The target is an AmiR N-terminal domain-containing protein from Alphaproteobacteria.

Target sequence: MSARRRRPLAEWHAVVLHRPHPAADALVRQLERLRITTRLVWPELTAAEASADVVFFDADMGYDGQFPWPAGHAPMPLVALIGSEAPGRVEWALAQGSDAHLLKPIGSAGVYSAILIAAHGFAARSPRPRRSAIWKAGCVAVRTWFAPWST

Starting minibinder sequence: GLEELGRRLRRQALRLLYVVVYGEGPNGETFDGSEEDLDKLADDYEDSMEKTVRDYLKENGYSRREIRRHVRMFRRAFRKLRRYLRKIVRQ

Computed backbone of the complex, before any changes:
């Protein structure tokens, strides 16, 4: 097989990293229509969210150091959410290593395609699925061991 | 409350996990794959994170007894993280 079989999208967990906003709500609704378990978070991923199968992140309000990994080296597919096509915002999103993008406002037509494009691009830049699985398991463990400070 | 402390601790734990799994981190950190380098990295993270626990709780009015309890809890949690990372390195 030229690529490993991906898990069905209905088994995926998605994270939308965006401040509360109608565009983010629209994306969450579209992801839920695709039967993808979705969480909306801001301004940072917690340990639980860092194990997500895909992250949609706000390029408009995103900032350097927002992720716990080096820019360009996210351990899962990234999709940039872009409201402003100003060159600086697009260039920043690319520098974070976005694998696909969606223009705001978010409609039904592009979300599934963005996921597939991002998954394809991620597979091309991250050929070792064992590392991704180890990362995901480690994130879950970190959440568990550091739970006393969660509430 | 403790939510902000938890967030800071988990963020640092995730950074350490990333460096060990992928060999590099966001601040130019590198990991050479050896248990010696793991212990050096983990010691640095543990020291920094424990200072964060102590400083945060002191700034938020916790008693010395409460701070010692949280430090013991933190050290227990970090020992589990170190054991997990060592398992990764030995594979």
């Amino acid at each position: 097989m030229s690529a490993r079989r991906r898990r069905p999208l209905a088994e995926w967990h998605a994270v939308v990293l965006h401040r509360p906003h109608p565009a983010a709500d629209a994306l969450v609704r579209q992801l839920e229509r695709l039967r993808i378990t979705t969480r909306l978070v801001w301004p940072e991923l917690t340990a639980a969210e860092a194990s997500a199968d895909v992250v949609f992140f706000d390029a408009d309000m995103g900032y350097d150091g927002q992720f716990p990994w080096p820019a360009g080296h996210a351990p899962m597919p990234l999709v940039a959410l872009i409201g402003s096509e100003a060159p600086g915002r697009v260039e920043w999103a690319l520098a974070q290593g976005s694998d696909a993008h969606l223009l705001k406002p978010i409609g039904s037509a592009g979300v599934y395609s963005a996921i597939l494009i991002a998954a394809h691009g991620f597979a091309a830049r991250s050929p070792r699925p064992r590392r991704s699985a180890i990362w995901k398991a480690g994130c879950v463990a970190v959440r568990t061991w550091f739970a006393p400070w969660s509430t | 409350g403790l939510e902000e402390l938890g967030r800071r601790l988990r963020r640092q734990a995730l950074r350490l996990l990333y460096v060990v799994v992928y060999g590099e981190g966001p601040n130019g950190e590198t990991f050479d794959g050896s248990e010696e380098d793991l212990d050096k990295l983990a010691d640095d993270y543990e020291d920094s994170m424990e200072k964060t626990v102590r400083d945060y709780l002191k700034e938020n009015g916790y008693s010395r007894r409460e701070i010692r309890r949280h430090v013991r809890m933190f050290r227990r949690a970090f020992r589990k993280l170190r054991r997990y990372l060592r398992k990764i390195v030995r594979q």

All structures and outcomes here are computed predictions, and none has been tested experimentally.

## Mutant 1: R15→W + Y18→F + V21→W

On the binder's first helix, R15 touches target P68, and V21 meets target R131 and I134. Binder Y18 sits among target W69, P70, P75 and W135, hydrogen bonding to the H73 backbone.

The edits are expected to reduce affinity sharply and are dropped. F18 loses the hydrogen bond, W15 shifts to target P70, and W21 reaches target R130 and W135. Binder R7 and R11 also lose polar contacts, suggesting that the bulky tryptophans displace the helix.

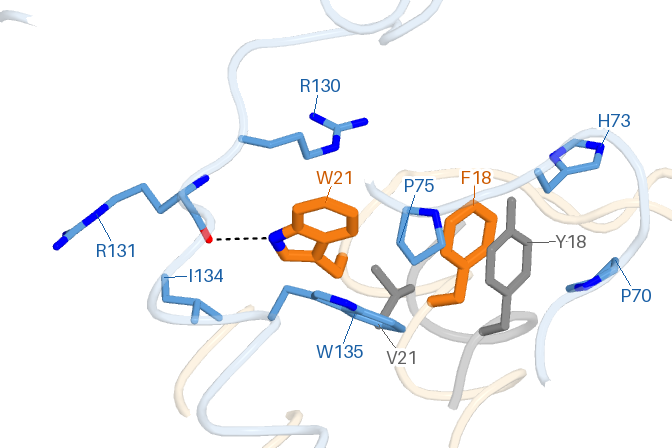
Y18→F and V21→W, with old side chains in gray, new ones in orange, and target residues including H73, P75, I134 and W135 in blue. In every panel, a dashed line is a polar contact in that particular model; some don't hold up in repeat predictions, and the text doesn't count them.

## Mutant 2: L14→V + Y18→F

Binder L14 fills a hydrophobic patch formed by target A47, A50, W135, C139 and V142, one turn from binder Y18 and its bond to target H73.

This mutant is expected to be a weaker binder than the start. V14 loses target A50, C139 and V142, while F18 keeps the ring contacts without the hydrogen bond. Valine's shorter reach is a likely cause, though neither edit is isolated.

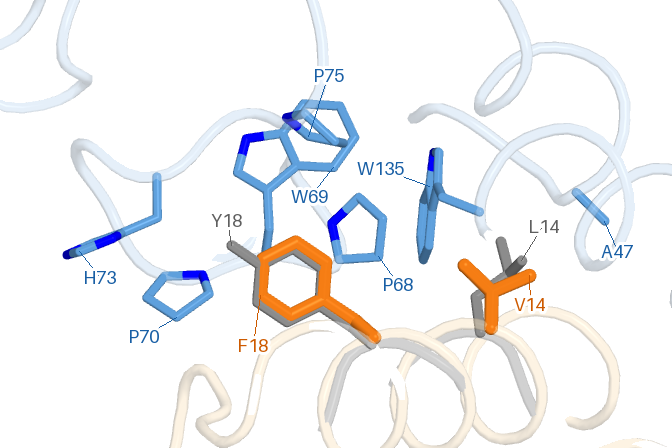
L14→V and Y18→F with target A47, P68, H73 and W135.

## Mutant 3: R11→H + Y22→L + L81→V

Binder R11 forms a salt bridge with target E44 and hydrogen bonds to the backbone of G65, Q66 and F67. Binder Y22 lies against target P75, R131 and W135, and L81, on the binder's third helix, meets target W145 and F146.

Together the edits are expected to reduce affinity. H11 touches target F67 and P68 without arginine's polar bonds, L22 retains only target R131, and V81 keeps the same partners. The losses at both 11 and 22 could contribute.

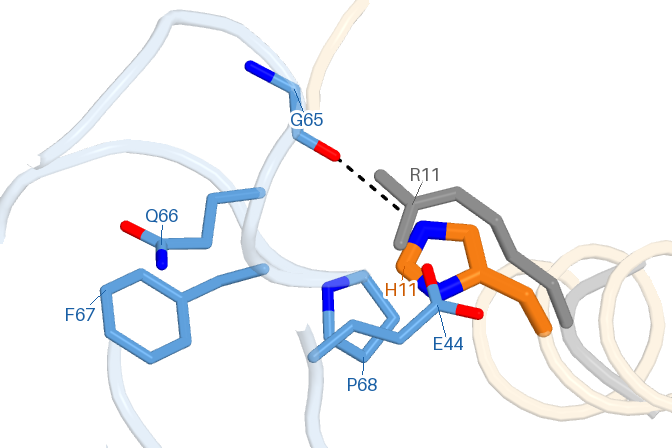
R11→H with target E44 and G65 through P68.

## Mutant 4: R10→F + P26→V + A77→I

Binder R10 rests on target V142 and F146, the binder's loop residue P26 on target P70, and binder A77 on target W145 and F146.

Predicted affinity is about unchanged, so the start remains the best design so far. F10 adds target A47, R143 and S150, V26 adds target W69, and I77 adds target P148 and W149. The contacts do not explain why this broader coverage brings no gain.

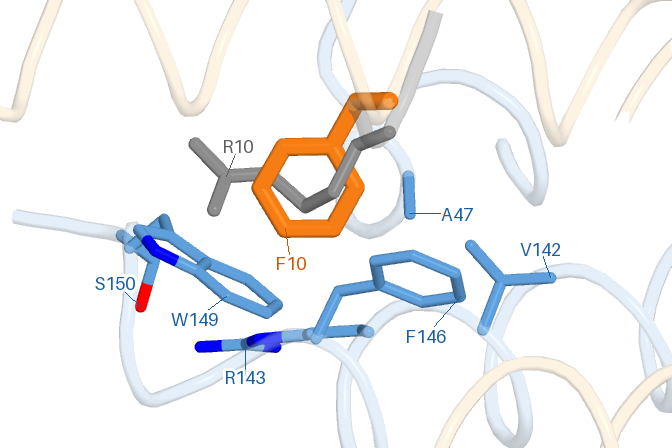
R10→F with target A47, V142, R143, F146 and S150.

## Mutant 5: L5→F + R11→A

Binder L5 leans on target W149, while binder R11 links target E44 with the backbone from G65 to F67.

A weaker binder is expected. F5 still meets target W149, but A11 makes no lasting contact, and binder L2 and R10 lose packing. Emptying the site at position 11 is the likely cost, although F5 may share responsibility.

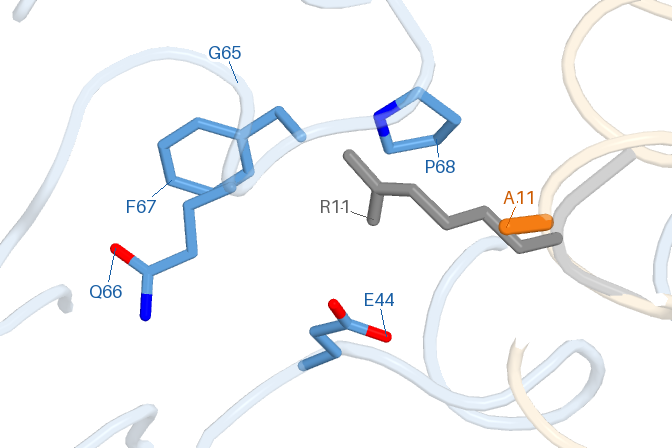
R11→A with target E44, G65, Q66 and F67.

## Mutant 6: E3→K + L14→F + R15→M

Binder E3 only grazes target W149 and T151. Binder L14 occupies the patch around target W135, and binder R15 touches target P68.

This combination is expected to be a much weaker binder. K3 stays peripheral, F14 trades target A50 for P68, and M15 moves to target P70. Binder R10 loses packing and R11 its salt bridge, perhaps because a ring at 14 pushes the helix out of position.

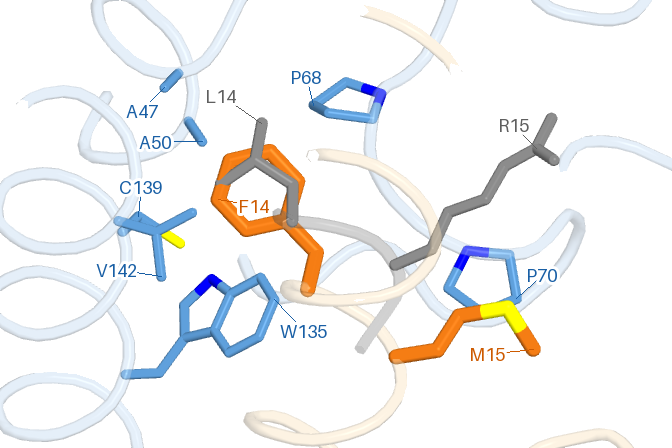
L14→F and R15→M with target A50, P68, P70 and W135.

## Mutant 7: V21→I + L81→M

Binder V21 contacts target R131 and I134, and binder L81 lies against target W145 and F146.

The pair is expected to enhance affinity, making this the best design so far. I21 adds contact with target W135 and a backbone hydrogen bond to R131, and binder Y22 now bonds to that arginine's backbone. M81 keeps leucine's partners. A modestly larger side chain at 21 may seat the helix better, but methionine's flexibility could also help.

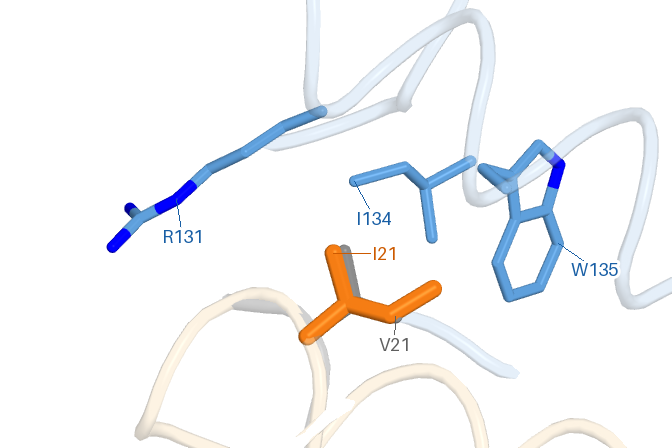
V21→I with target R131, I134 and W135.

## Mutant 8: R10→V + L17→F

Binder R10 now touches target V142 and F146 and hydrogen bonds to S150. Binder L17 covers target W135, G138 and C139.

These edits are expected to reduce affinity and are not kept. V10 contacts only target A47 and V142, while F17 leaves target W135 and C139 for V142 and W145. Either the lost reach at 10 or the shifted packing at 17 could be responsible.

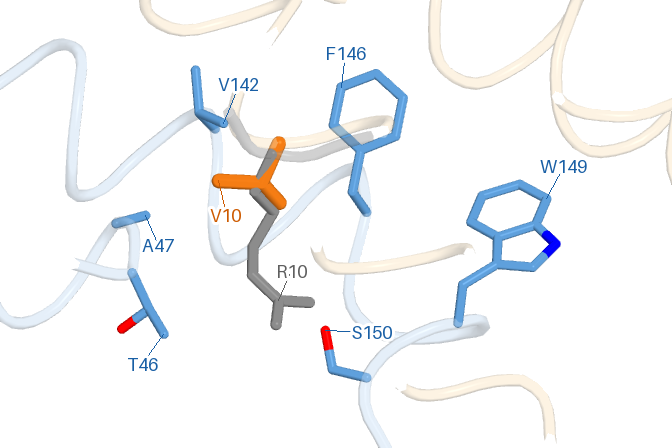
R10→V with target A47, V142, F146 and S150.

## Mutant 9: A77→D

The binder's small A77 sits beside target W145 and F146.

This single edit is expected to give a stronger binder and is carried forward. D77 still touches target F146 and hydrogen bonds to its backbone, while binder R10 gains a bond to the target's W145 backbone. Even an aromatic loop exposes backbone amides, and pairing one with a carboxylate probably accounts for the gain.

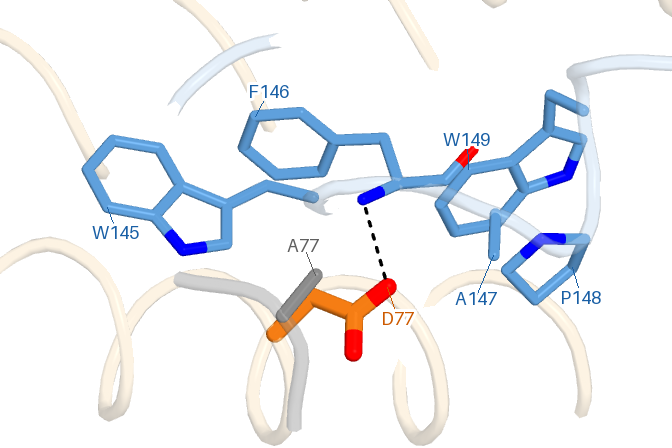
A77→D with target W145 through W149.

## Mutant 10: R11→L

In the best design so far, binder R11 holds a salt bridge to target E44 and bonds to the G65 and Q66 backbone.

Leucine is expected to reduce affinity, so arginine stays. L11 merely brushes target E44, L45 and P68. It apparently gives up the polar bonds without supplying useful packing, and a salt bridge regained between binder R7 and target E44 does not compensate.

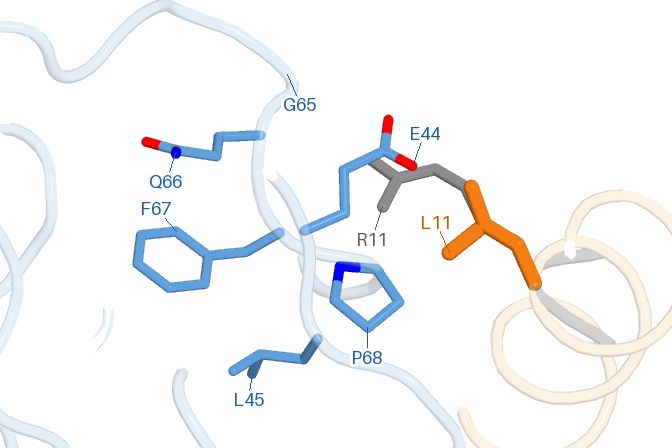
R11→L with target E44, L45, G65, Q66 and P68.

## Mutant 11: E24→V

E24, in the loop after the binder's first helix, makes only glancing contact with target P70.

The edit is expected to leave affinity about the same and is not adopted. V24 is just as marginal a neighbor of target P70, suggesting that this position contributes little.

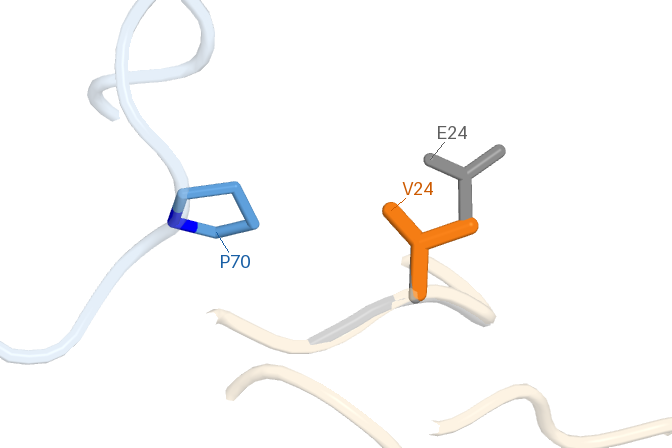
E24→V with target P70.

## Mutant 12: R11→F + R15→K + Y18→F

Binder R11 makes polar bonds to target E44, G65 and Q66, and binder R15 touches target P68. Binder Y18 nests among target W69, P70, H73, P75 and W135, bonding to the H73 backbone.

The mutant is expected to be a stronger binder and becomes the best design so far. F11 lies across target E44, Q66, F67 and P68, while K15 and F18 keep their predecessors' packing partners. A broad phenyl ring may replace arginine's bonds with packing that histidine, alanine and leucine cannot match, though the edits are not separated. The tyrosine hydrogen bond appears dispensable here.

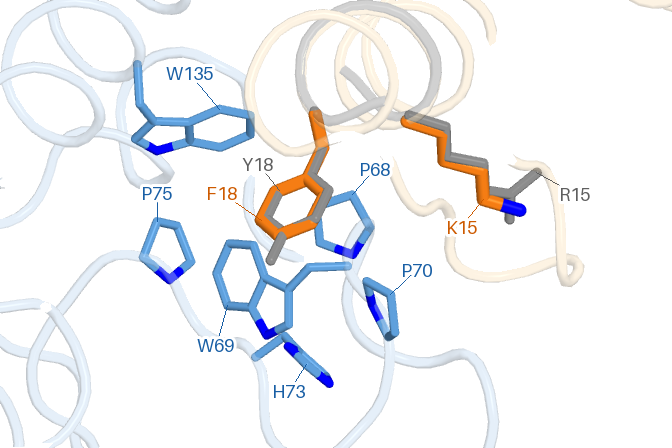
Y18→F and R15→K with target P68, W69, H73, P75 and W135.

## Mutant 13: K15→G + H70→F + F74→I

Binder K15 touches target P68. Binder H70 and F74 both meet target W149, with F74 also reaching target F146.

No clear change in affinity is expected, and the edits are set aside. F70 and I74 keep the same partners, while G15 nearly loses target P68. These positions seem tolerant, unless opposing effects cancel.

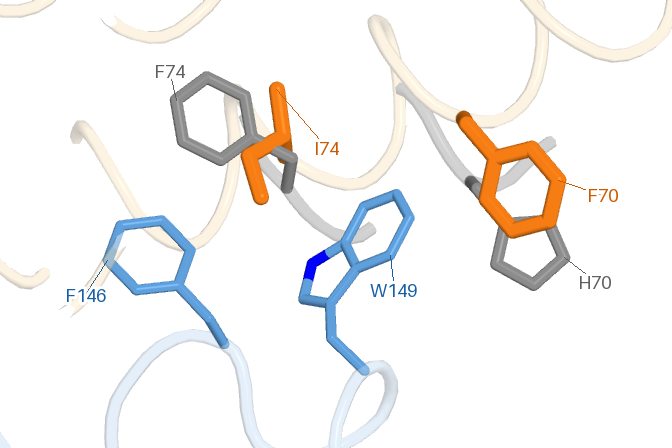
F74→I and H70→F with target F146 and W149.

## Mutant 14: Y22→R + Y84→N

Binder Y22 contacts target P75, R131 and W135 and bonds to the R131 backbone. Binder Y84 lies over target G138, A141 and W145, bonding to the backbone of A137 and G138.

Replacing the tyrosines is expected to reduce affinity. R22 touches target P127 and brings its positive charge near target R131, while N84 retains only target W145. Charge repulsion and the loss of ring packing and hydrogen bonds are all plausible causes.

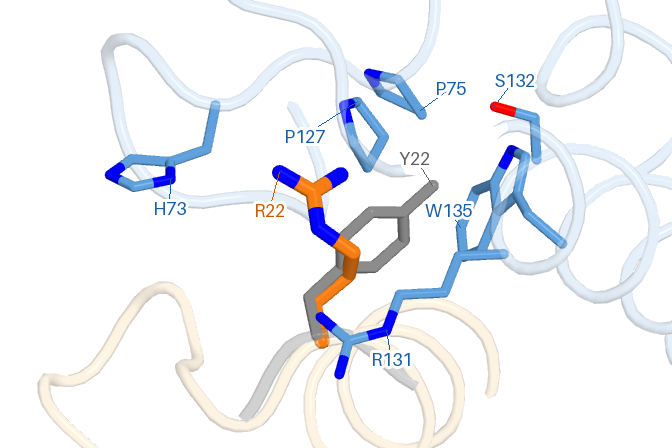
Y22→R with target P75, P127, R131 and W135.

## Mutant 15: E24→D + M73→E

Binder E24 skims target P70 and H73, and binder M73 rests against target W149.

Affinity is expected to hold roughly steady, and neither edit is kept. D24 remains at the fringe and E73 still meets target W149, perhaps using its methylene groups while its charge stays in solvent.

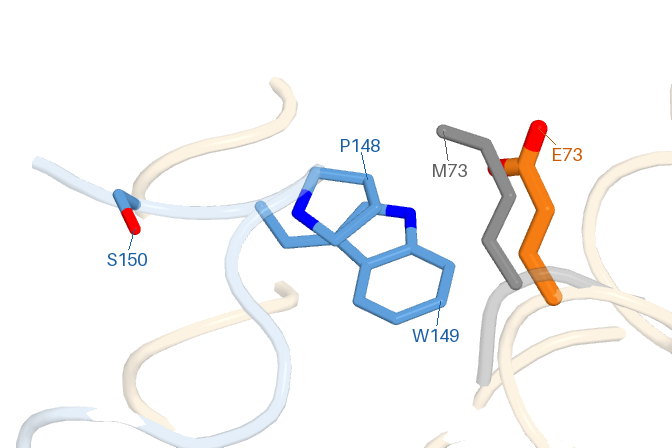
M73→E with target P148, W149 and S150.

## Mutant 16: L2→F + L17→S

Binder L2 touches target P148, and binder L17 fits against target W135, G138 and C139.

The result is expected to be a weaker binder. F2 keeps target P148, but S17 hardly reaches the target, and binder F11 loses target Q66. A small polar residue at 17 probably leaves a gap in the hydrophobic center.

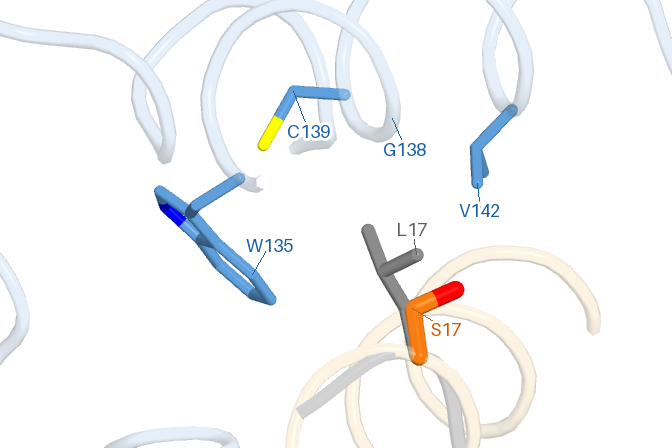
L17→S with target W135, G138, C139 and V142.

## Mutant 17: D77→A + M81→L

Binder D77 and M81 both contact target W145 and F146, and D77 hydrogen bonds to target W149 and the F146 backbone.

Restoring these starting residues is expected to reduce affinity. A77 and L81 keep the aromatic partners, but aspartate's hydrogen bonds disappear. This supports the reading of mutant 9 and leaves methionine's own contribution unresolved.

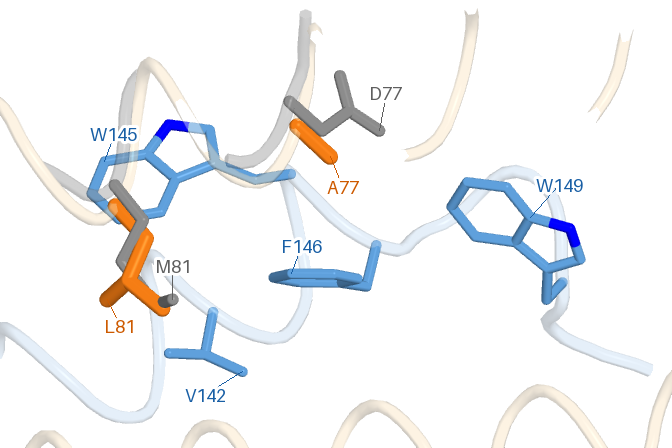
D77→A and M81→L with target W145, F146 and W149.

## The best design and what the target favors

Mutant 12 is the best design overall and is expected to be a much stronger binder than the start. It carries R11→F + R15→K + Y18→F + V21→I + A77→D + L81→M.

Final sequence: GLEELGRRLRFQALKLLFVVIYGEGPNGETFDGSEEDLDKLADDYEDSMEKTVRDYLKENGYSRREIRRHVRMFRRDFRKMRRYLRKIVRQ

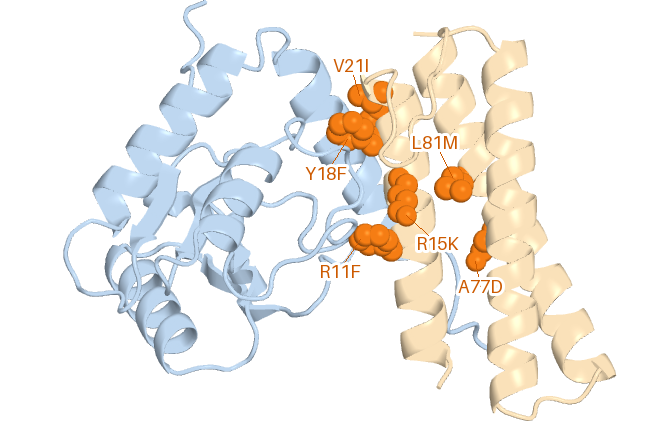
The final complex, with the target in pale blue, the binder in pale orange, and side chains that differ from the start as orange spheres.

The predictions favor a closely fitted hydrophobic face on the binder's first helix, with L14, L17, F18 and I21 surrounding target W135. Mutants that shrink or enlarge either leucine, or put tryptophan at 21, are expected to bind more weakly, though all carry other edits too. Binder position 11 appears to need firm contact with target E44 and the loop around Q66, through arginine's polar bonds or, in the best combination, phenylalanine's ring. Histidine, alanine and leucine look like poor substitutes.

The predictions also favor hydrogen bonds to the target's backbone. The clearest case is binder D77 beside target F146, the only gain traced to a single edit. Binder Y22 and Y84 combine such bonds with ring packing and seem worth keeping, while a positive charge at 22, near target R131, is best avoided. Binder 81 suits a nonpolar side chain against target W145 and F146. Positions 24, 70, 73 and 74 of the binder appear more permissive, and adding hydrophobic contact does not by itself assure higher predicted affinity.